# Designing a minibinder for a bacterial RNA-binding protein

How do you cover a greasy patch that has charges all around it? This site, on a bacterial RNA-binding protein, sets leucines, an isoleucine and a phenylalanine among acidic side chains, a lysine and exposed backbone. Burying hydrocarbon is generally favorable, but taking water away from polar groups has a cost unless they find new partners.

The target sequence, which may be one domain of the protein: MTTLAFALDGEYIELKSLLKLTDLVSSGGEAKVVIDDGQVTVDGQVETRKACKIRLGQVVEFAGTRILIEAP

The starting minibinder, 83 residues long: MSKNEMLRFRREIVRPFVREVRRRGLSLKQARREHRRYVRRALARNPERARQVDHRRFLRITWNYFKVLFGADGEEEEDEEDQ

Structure prediction before any mutation:
């Protein structure tokens, strides 16, 4: 299990964007596929909406990586 | 360079560029034309870190990060195709 700290500069980041910016997927198309497939959890719940808004304090998990959404 | 260090480095480059684009009132197209030069200058100022990144991939991901930060304040186009 790898833990990353993502510094959120705005109110939110979309889930697909988060996966791309952390290099967990190589393209937006890949992000859509893994999210639609139910491979991503947000705060422990499977999330299938690629445009789901992720905010401060949330935890996203995918492919053995936990992303902590932190203040800049 | 660790993954967390890489994320910080990208942020260190992108945040000032977002501020510059907003200060100058640049459109997304104008910012895209300037982004490459801005990032390359930042890499030149950080040669040790620059040797640890794939520059083409770094340009792509910093541009995506810029779009996320810039679009969160207004208009944004969805990225349909990365590489």
């Amino acid at each position: 299990m790898t833990t990353l700290a993502f510094a959120l500069d705005g109110e939110y980041i979309e889930l697909k964007s988060l996966l791309k910016l952390t290099d967990l997927v190589s393209s937006g198309g890949e992000a859509k596929v893994v999210i639609d497939d139910g491979q991503v959890t947000v705060d422990g719940q499977v999330e299938t909406r690629k445009a789901c808004k992720i905010r401060l304090g949330q935890v996203v998990e995918f492919a053995g990586t936990r992303i902590l959404i932190e203040a800049p | 360079m660790s993954k967390n260090e890489m994320l910080r480095f990208r942020r260190e480059i992108v945040r000032p560029f977002v501020r510059e684009v907003r200060r100058r009132g640049l459109s997304l197209k104008q910012a895209r034309r300037e982004h490459r030069r801005y990032v390359r200058r930042a890499l030149a100022r950080n040669p040790e870190r620059a040797r640890q990144v794939d520059h083409r991939r770094f340009l792509r991901i910093t541009w995506n990060y810029f779009k996320v930060l810039f679009g969160a304040d207004g208009e944004e186009e969805e990225d349909e195709e990365d590489q």

All structures and binding effects described here are predicted by computer, and none has been measured at the bench.

At the start, the binder's helix 1 lays Lys3, Asn4 and Leu7 against target Leu4, while its Arg10, Arg11 and Arg15 form salt bridges with target aspartates. Helix 4 contributes Arg57, Tyr65, Val68 and Leu69. A script chooses the mutations, and each mutant is built on and compared with the best sequence so far, called the working design.

1. I61T with Y65L weakens predicted binding. In the starting design, binder Tyr65 hydrogen-bonds to target Asp9 and rests on target Leu21, while binder Ile61 grazes target Leu21 and Asp23. The mutant cannot be placed reliably. Both replacements are smaller and may leave gaps, but their effects cannot be separated.

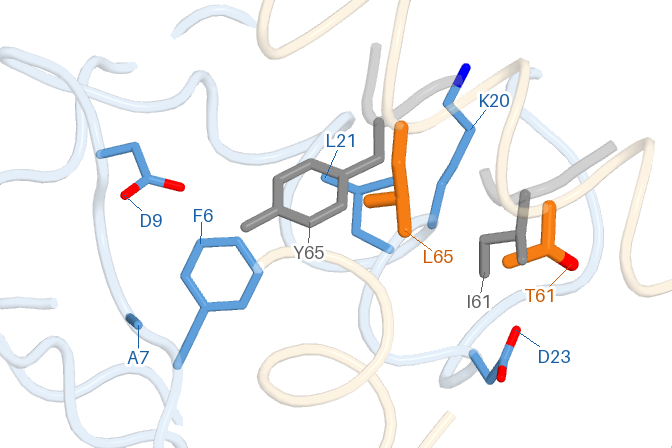
Y65L and I61T near target Phe6, Asp9, Leu21 and Asp23, with old side chains in gray, new ones in orange and target residues in blue. Here and below, any dashes link polar atoms that lie close in one sampled model; only those that persist from model to model count as bonds in the text.

2. L7A scores below the working design. Binder Leu7, in helix 1, lies against target Leu4, and with alanine there the model finds no convincing arrangement. A lone methyl group probably cannot reach far enough to keep that hydrophobic contact.

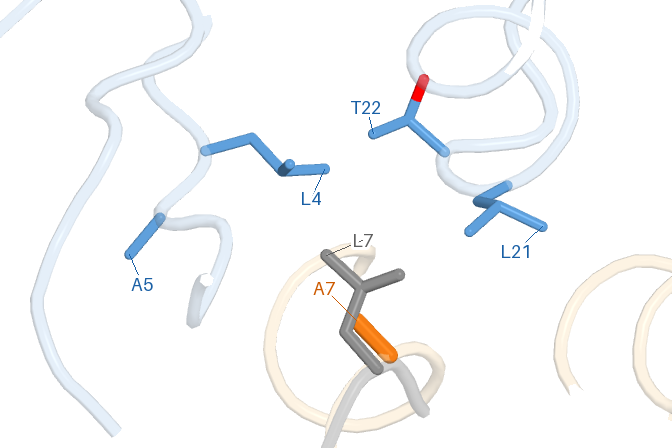
L7A beside target Leu4, Ala5, Leu21 and Thr22.

3. Y65R is predicted to be deleterious. Arginine could in principle pair with target Asp9, the tyrosine's hydrogen-bond partner, but no dependable complex emerges. A flexible, charged chain seems a poor substitute for a ring against target Leu21.

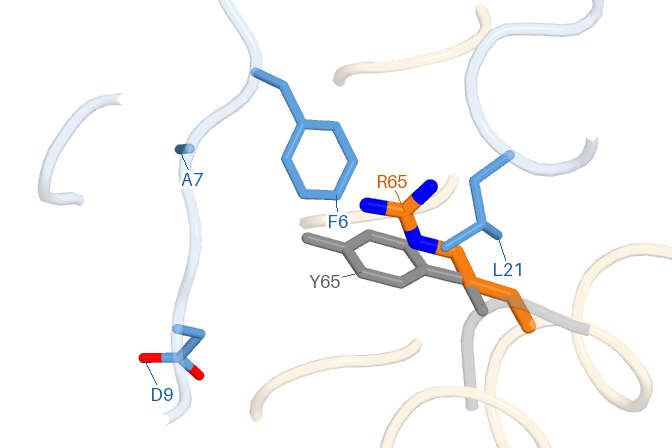
Y65R with target Phe6, Ala7, Asp9 and Leu21.

4. The mutant carrying Y65T and Q83T is inferior by the score, and its position on the target is uncertain. Threonine is probably too short to span target Asp9 and Leu21 as tyrosine does. Binder Gln83, at the chain's end, has no lasting contact, so position 65 is the likelier cause, though it is not tested alone here.

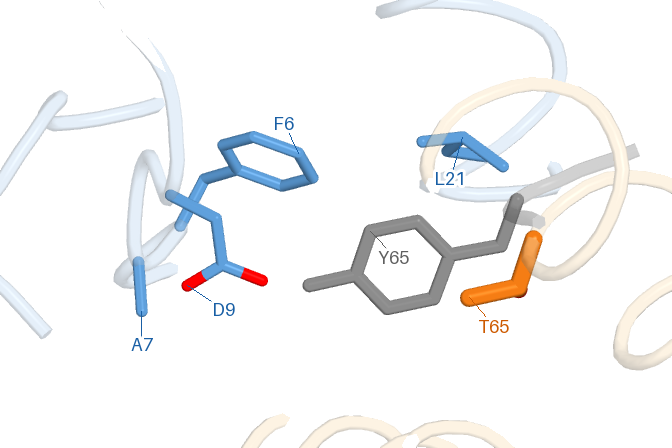
Y65T near target Phe6, Ala7, Asp9 and Leu21.

5. With R10Y and D73E, predicted binding is far stronger, and this becomes the working design. Binder Arg10 gives up a salt bridge with target Asp23 and a hydrogen bond to the backbone of target Leu21, a residue the new tyrosine only brushes. In the loop after helix 4, binder Asp73 has no steady partner, whereas the longer Glu73 hydrogen-bonds to target Ser17 despite the like charge of target Glu14 nearby. Binder Tyr65 also gains contact with target Phe6. Glutamate's extra reach is a plausible explanation, but neither mutation can take the credit alone.

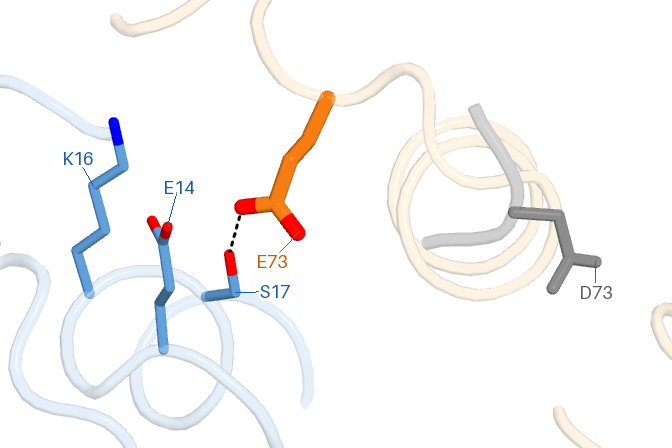
D73E beside target Glu14, Lys16 and Ser17.

6. M6R scores far below the working design. Binder Met6, in helix 1, makes no regular contact, and the arginine merely skims target Asp23. Meanwhile, binder Arg11 loses its salt bridge to target Asp9, and binder Glu73 its hydrogen bond to target Ser17. The added charge may shift how the whole binder sits.

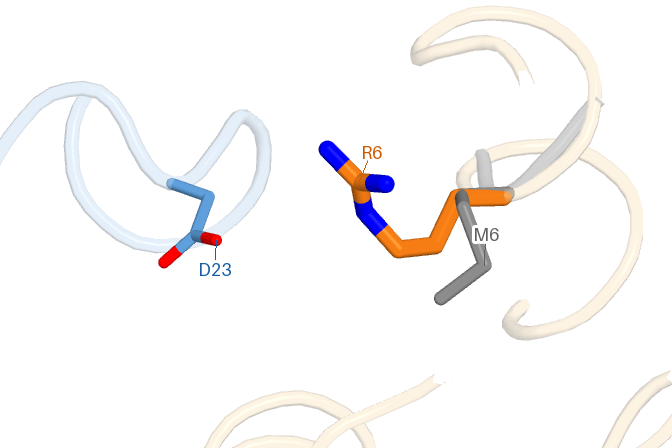
M6R and target Asp23.

7. N64V is predicted to be beneficial and is carried forward. Binder Asn64, in helix 4, hardly meets target Lys20 and Leu21, but valine settles against that lysine, whose long hydrocarbon stem probably suits a nonpolar neighbor. Elsewhere, binder Leu7 gains contact with target Leu21, binder Arg60 with target Ser26, and binder Glu73 hydrogen-bonds to the backbone of target Glu14. In exchange, binder Arg11 leaves target Ala7 and binder Val68 leaves target Leu21.

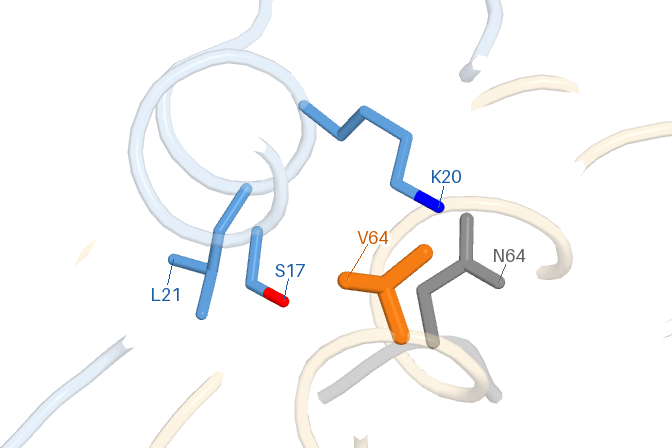
N64V among target Ser17, Lys20 and Leu21.

8. E73F makes the design much less likely to bind, by the model. Binder Glu73 lies along target Ile13 and Glu14, hydrogen-bonding to the latter's backbone and to target Ser17. Phenylalanine's side chain can form neither bond and only grazes target Glu14. Those bonds apparently matter more than relief from charge repulsion.

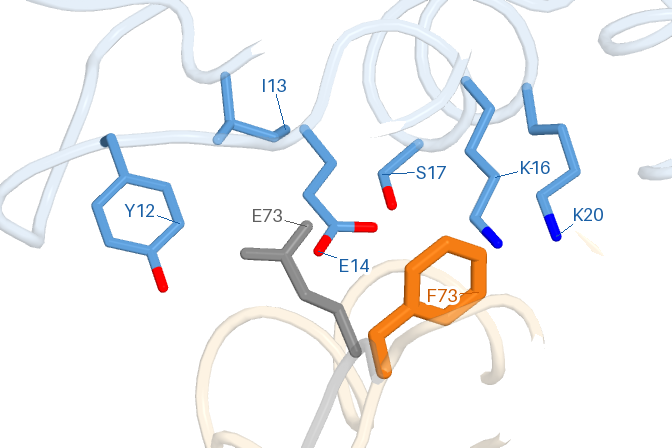
E73F with target Tyr12, Ile13, Glu14 and Ser17.

9. Y65N gives far weaker predicted binding. In the current working design, binder Tyr65 nestles against target Phe6 and Leu21, without its earlier hydrogen bond to target Asp9. The mutant has no well-defined placement, presumably because a small amide cannot cover those hydrophobic residues.

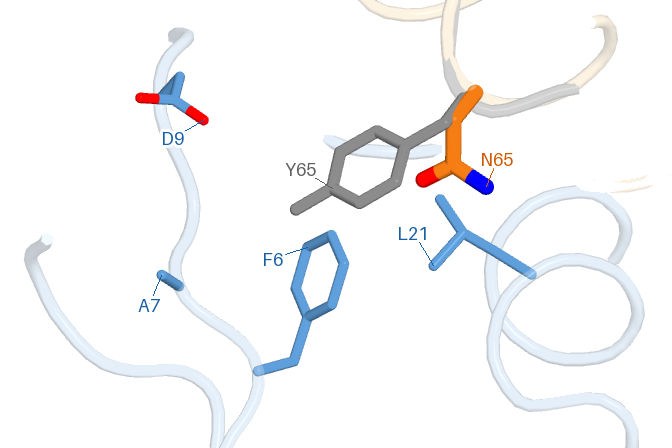
Y65N beside target Phe6, Ala7, Asp9 and Leu21.

10. K3L is greatly inferior by the score. Locally it looks attractive: leucine keeps the lysine's contact with target Leu4 and adds target Thr22, while binder Val64 picks up target Leu21. However, binder Asn4 loses its hydrogen bonds to the backbone of target Thr3 and Ala5, along with its contact with target Leu4. The added packing seems too little to repay that loss.

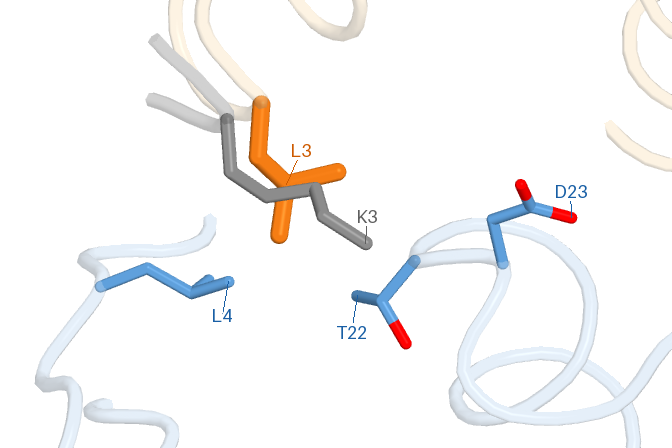
K3L near target Leu4, Thr22 and Asp23.

11. Together, E73R and Q83S are predicted to be strongly deleterious, and they yield no trustworthy complex. Arginine might be expected to attract target Glu14, but it cannot accept hydrogen bonds from that residue's backbone or from target Ser17 as glutamate can. Binder Gln83 has no stable contact to lose, which points toward position 73 without proving it responsible.

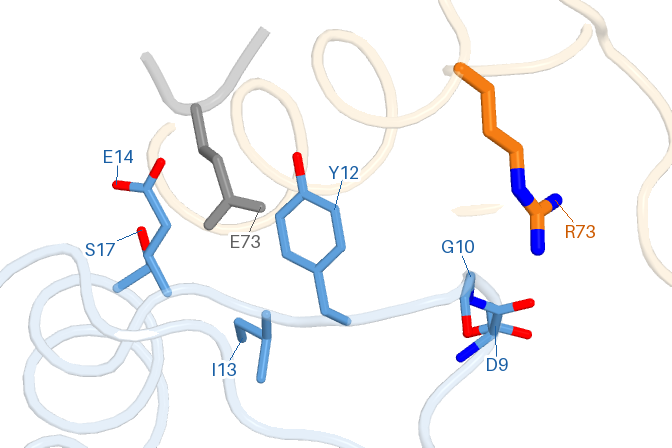
E73R with target Asp9, Ile13, Glu14 and Ser17.

12. R57N with Q83Y is predicted to be roughly neutral, and the working design stays as it is. Binder Arg57, in helix 4, forms a salt bridge with target Asp23, and asparagine substitutes a hydrogen bond that may be compensation enough. Neither glutamine nor tyrosine at binder position 83 engages the target consistently.

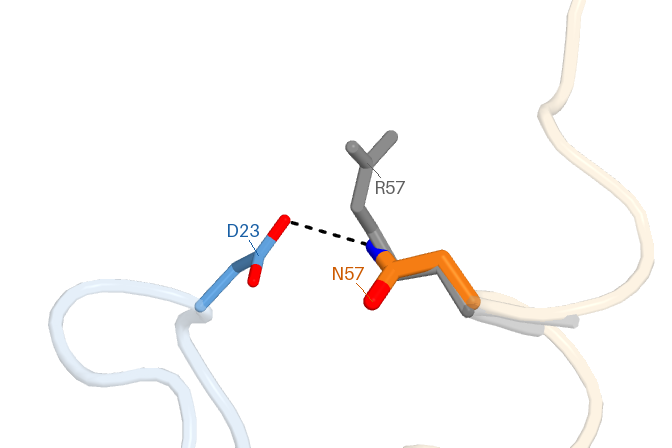
R57N and target Asp23.

13. Predicted binding is much weaker with R60M. Binder Arg60, a helical turn from position 57, also pairs with target Asp23 and leans on target Ser26. Methionine is long but uncharged, and the model cannot settle where this mutant sits. The lost salt bridge is a likely reason.

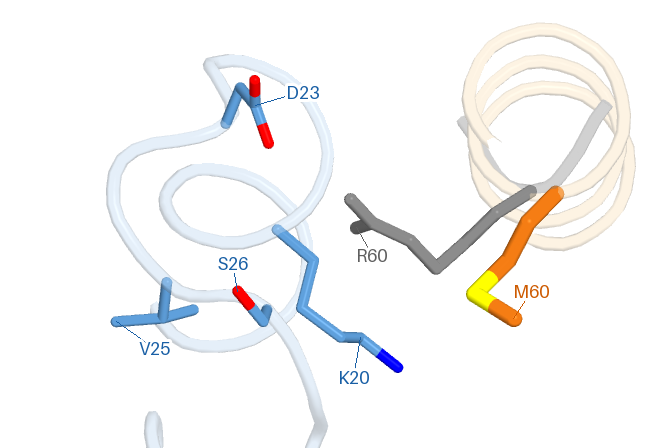
R60M near target Lys20, Asp23, Val25 and Ser26.

14. Y10L plus V68S scores far below the working design. Leucine sits more firmly on target Leu21 than binder Tyr10 does, but serine trades the packing of binder Val68 on target Ile13 for glancing contact with target Tyr12 and Ile13. Binder Val64 gains contact with target Ser17, and binder Tyr65 regains its bond to target Asp9. However, binder Asn4 loses its bond to target Thr3, and binder Arg60 lets go of target Asp23 and Ser26. The losses appear to dominate, and either mutation could be behind them.

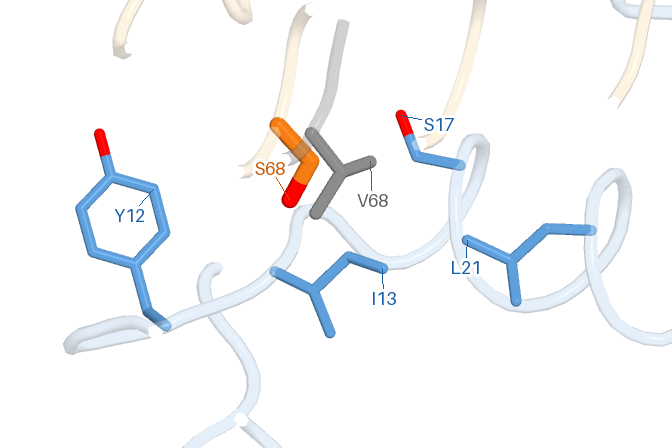
V68S among target Tyr12, Ile13, Ser17 and Leu21.

15. Combining Y65V and E73Q leaves the design far less likely to bind, by the model, with no clear docking geometry. Valine removes the ring that meets target Phe6 and Leu21. Glutamine keeps glutamate's length but may bond less well to target Ser17 and the backbone of target Glu14. This pair alone cannot show which matters more.

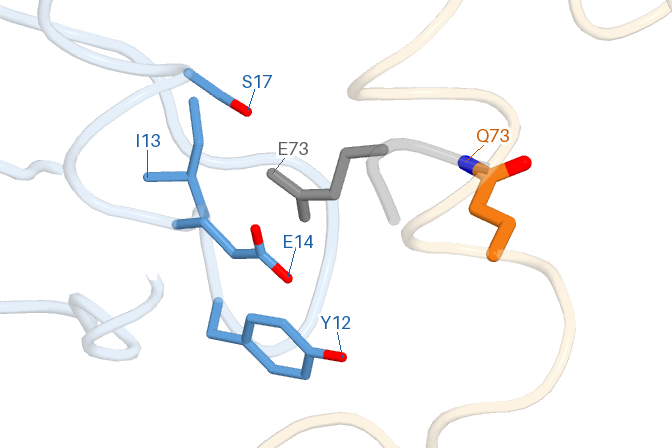
E73Q beside target Tyr12, Ile13, Glu14 and Ser17.

16. Y65V by itself is far inferior by the score, again without a reliable placement. It is therefore enough to account for the previous result, leaving the effect of E73Q unknown. Hydrophobic character alone seems insufficient against target Phe6 and Leu21, and every replacement tried at binder position 65 fits a need for tyrosine's broad ring.

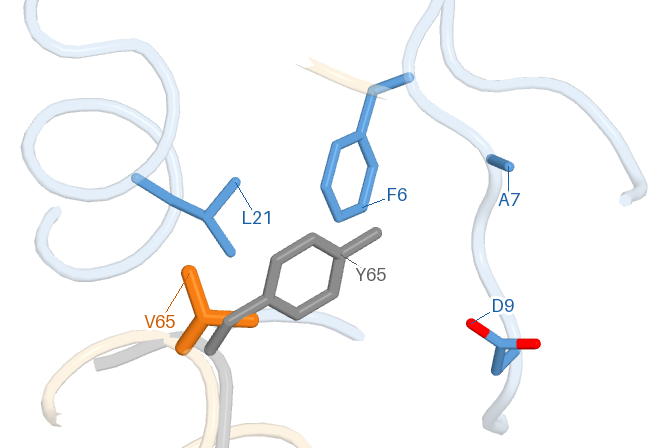
Y65V with target Phe6, Ala7, Asp9 and Leu21.

17. I61Y sharply weakens predicted binding. Binder Ile61, in helix 4, now fits against target Leu21 and Asp23. The mutant's complex is too uncertain to reveal new contacts, but a bulky ring may crowd a space that suits isoleucine.

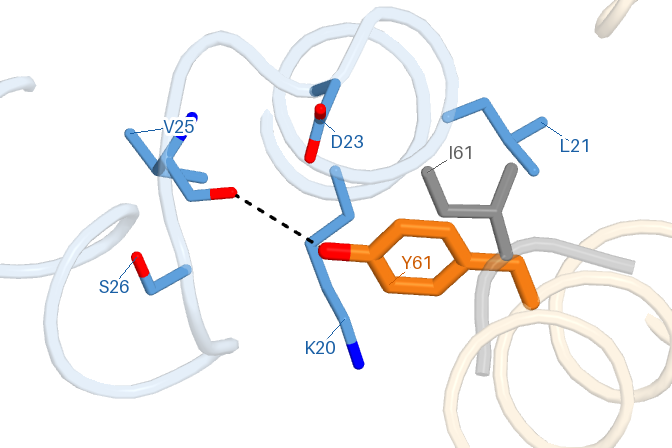
I61Y near target Lys20, Leu21, Asp23 and Val25.

The best design overall is mutant 7, which carries R10Y, N64V and D73E. It scores far above the starting design, and its interface is predicted with confidence.

Its sequence: MSKNEMLRFYREIVRPFVREVRRRGLSLKQARREHRRYVRRALARNPERARQVDHRRFLRITWVYFKVLFGAEGEEEEDEEDQ

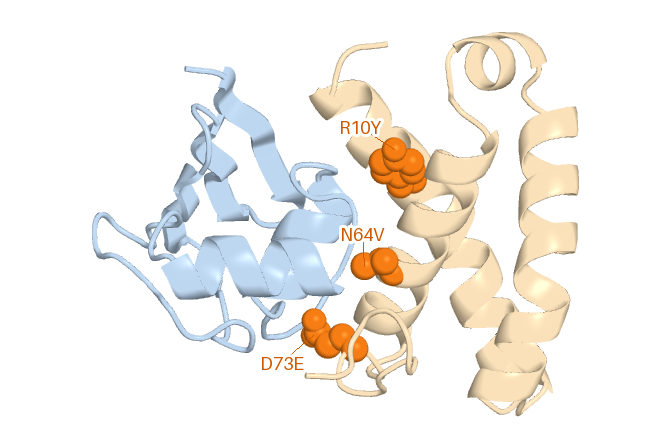
The final complex, with the target in pale blue, the binder in pale orange and the side chains from R10Y, N64V and D73E as orange spheres.

For this target, the predictions favor a closely fitted hydrophobic center. On the binder, that means an aromatic Tyr65 against target Phe6 and Leu21, a full-length Leu7 against target Leu4, and branched aliphatic residues at 61, 64 and 68 facing target Leu21, Lys20 and Ile13, respectively. The evidence for position 68 comes only from a double mutant, and the separate value of binder Tyr10 is unresolved.

Around that center, they favor well-placed polar groups: binder Asn4 on the backbone of the target's strand, binder Arg11 and Arg60 opposite target Asp9 and Asp23, and binder Glu73 reaching target Ser17 and the backbone of target Glu14. Binder position 57 appears to tolerate a neutral hydrogen-bond donor. The predictions argue against shrinking binder residues 7 or 65, putting a ring at 61 or 73, removing the charge at 60, or gaining a local contact at 3 or 6 at the expense of hydrogen bonds elsewhere.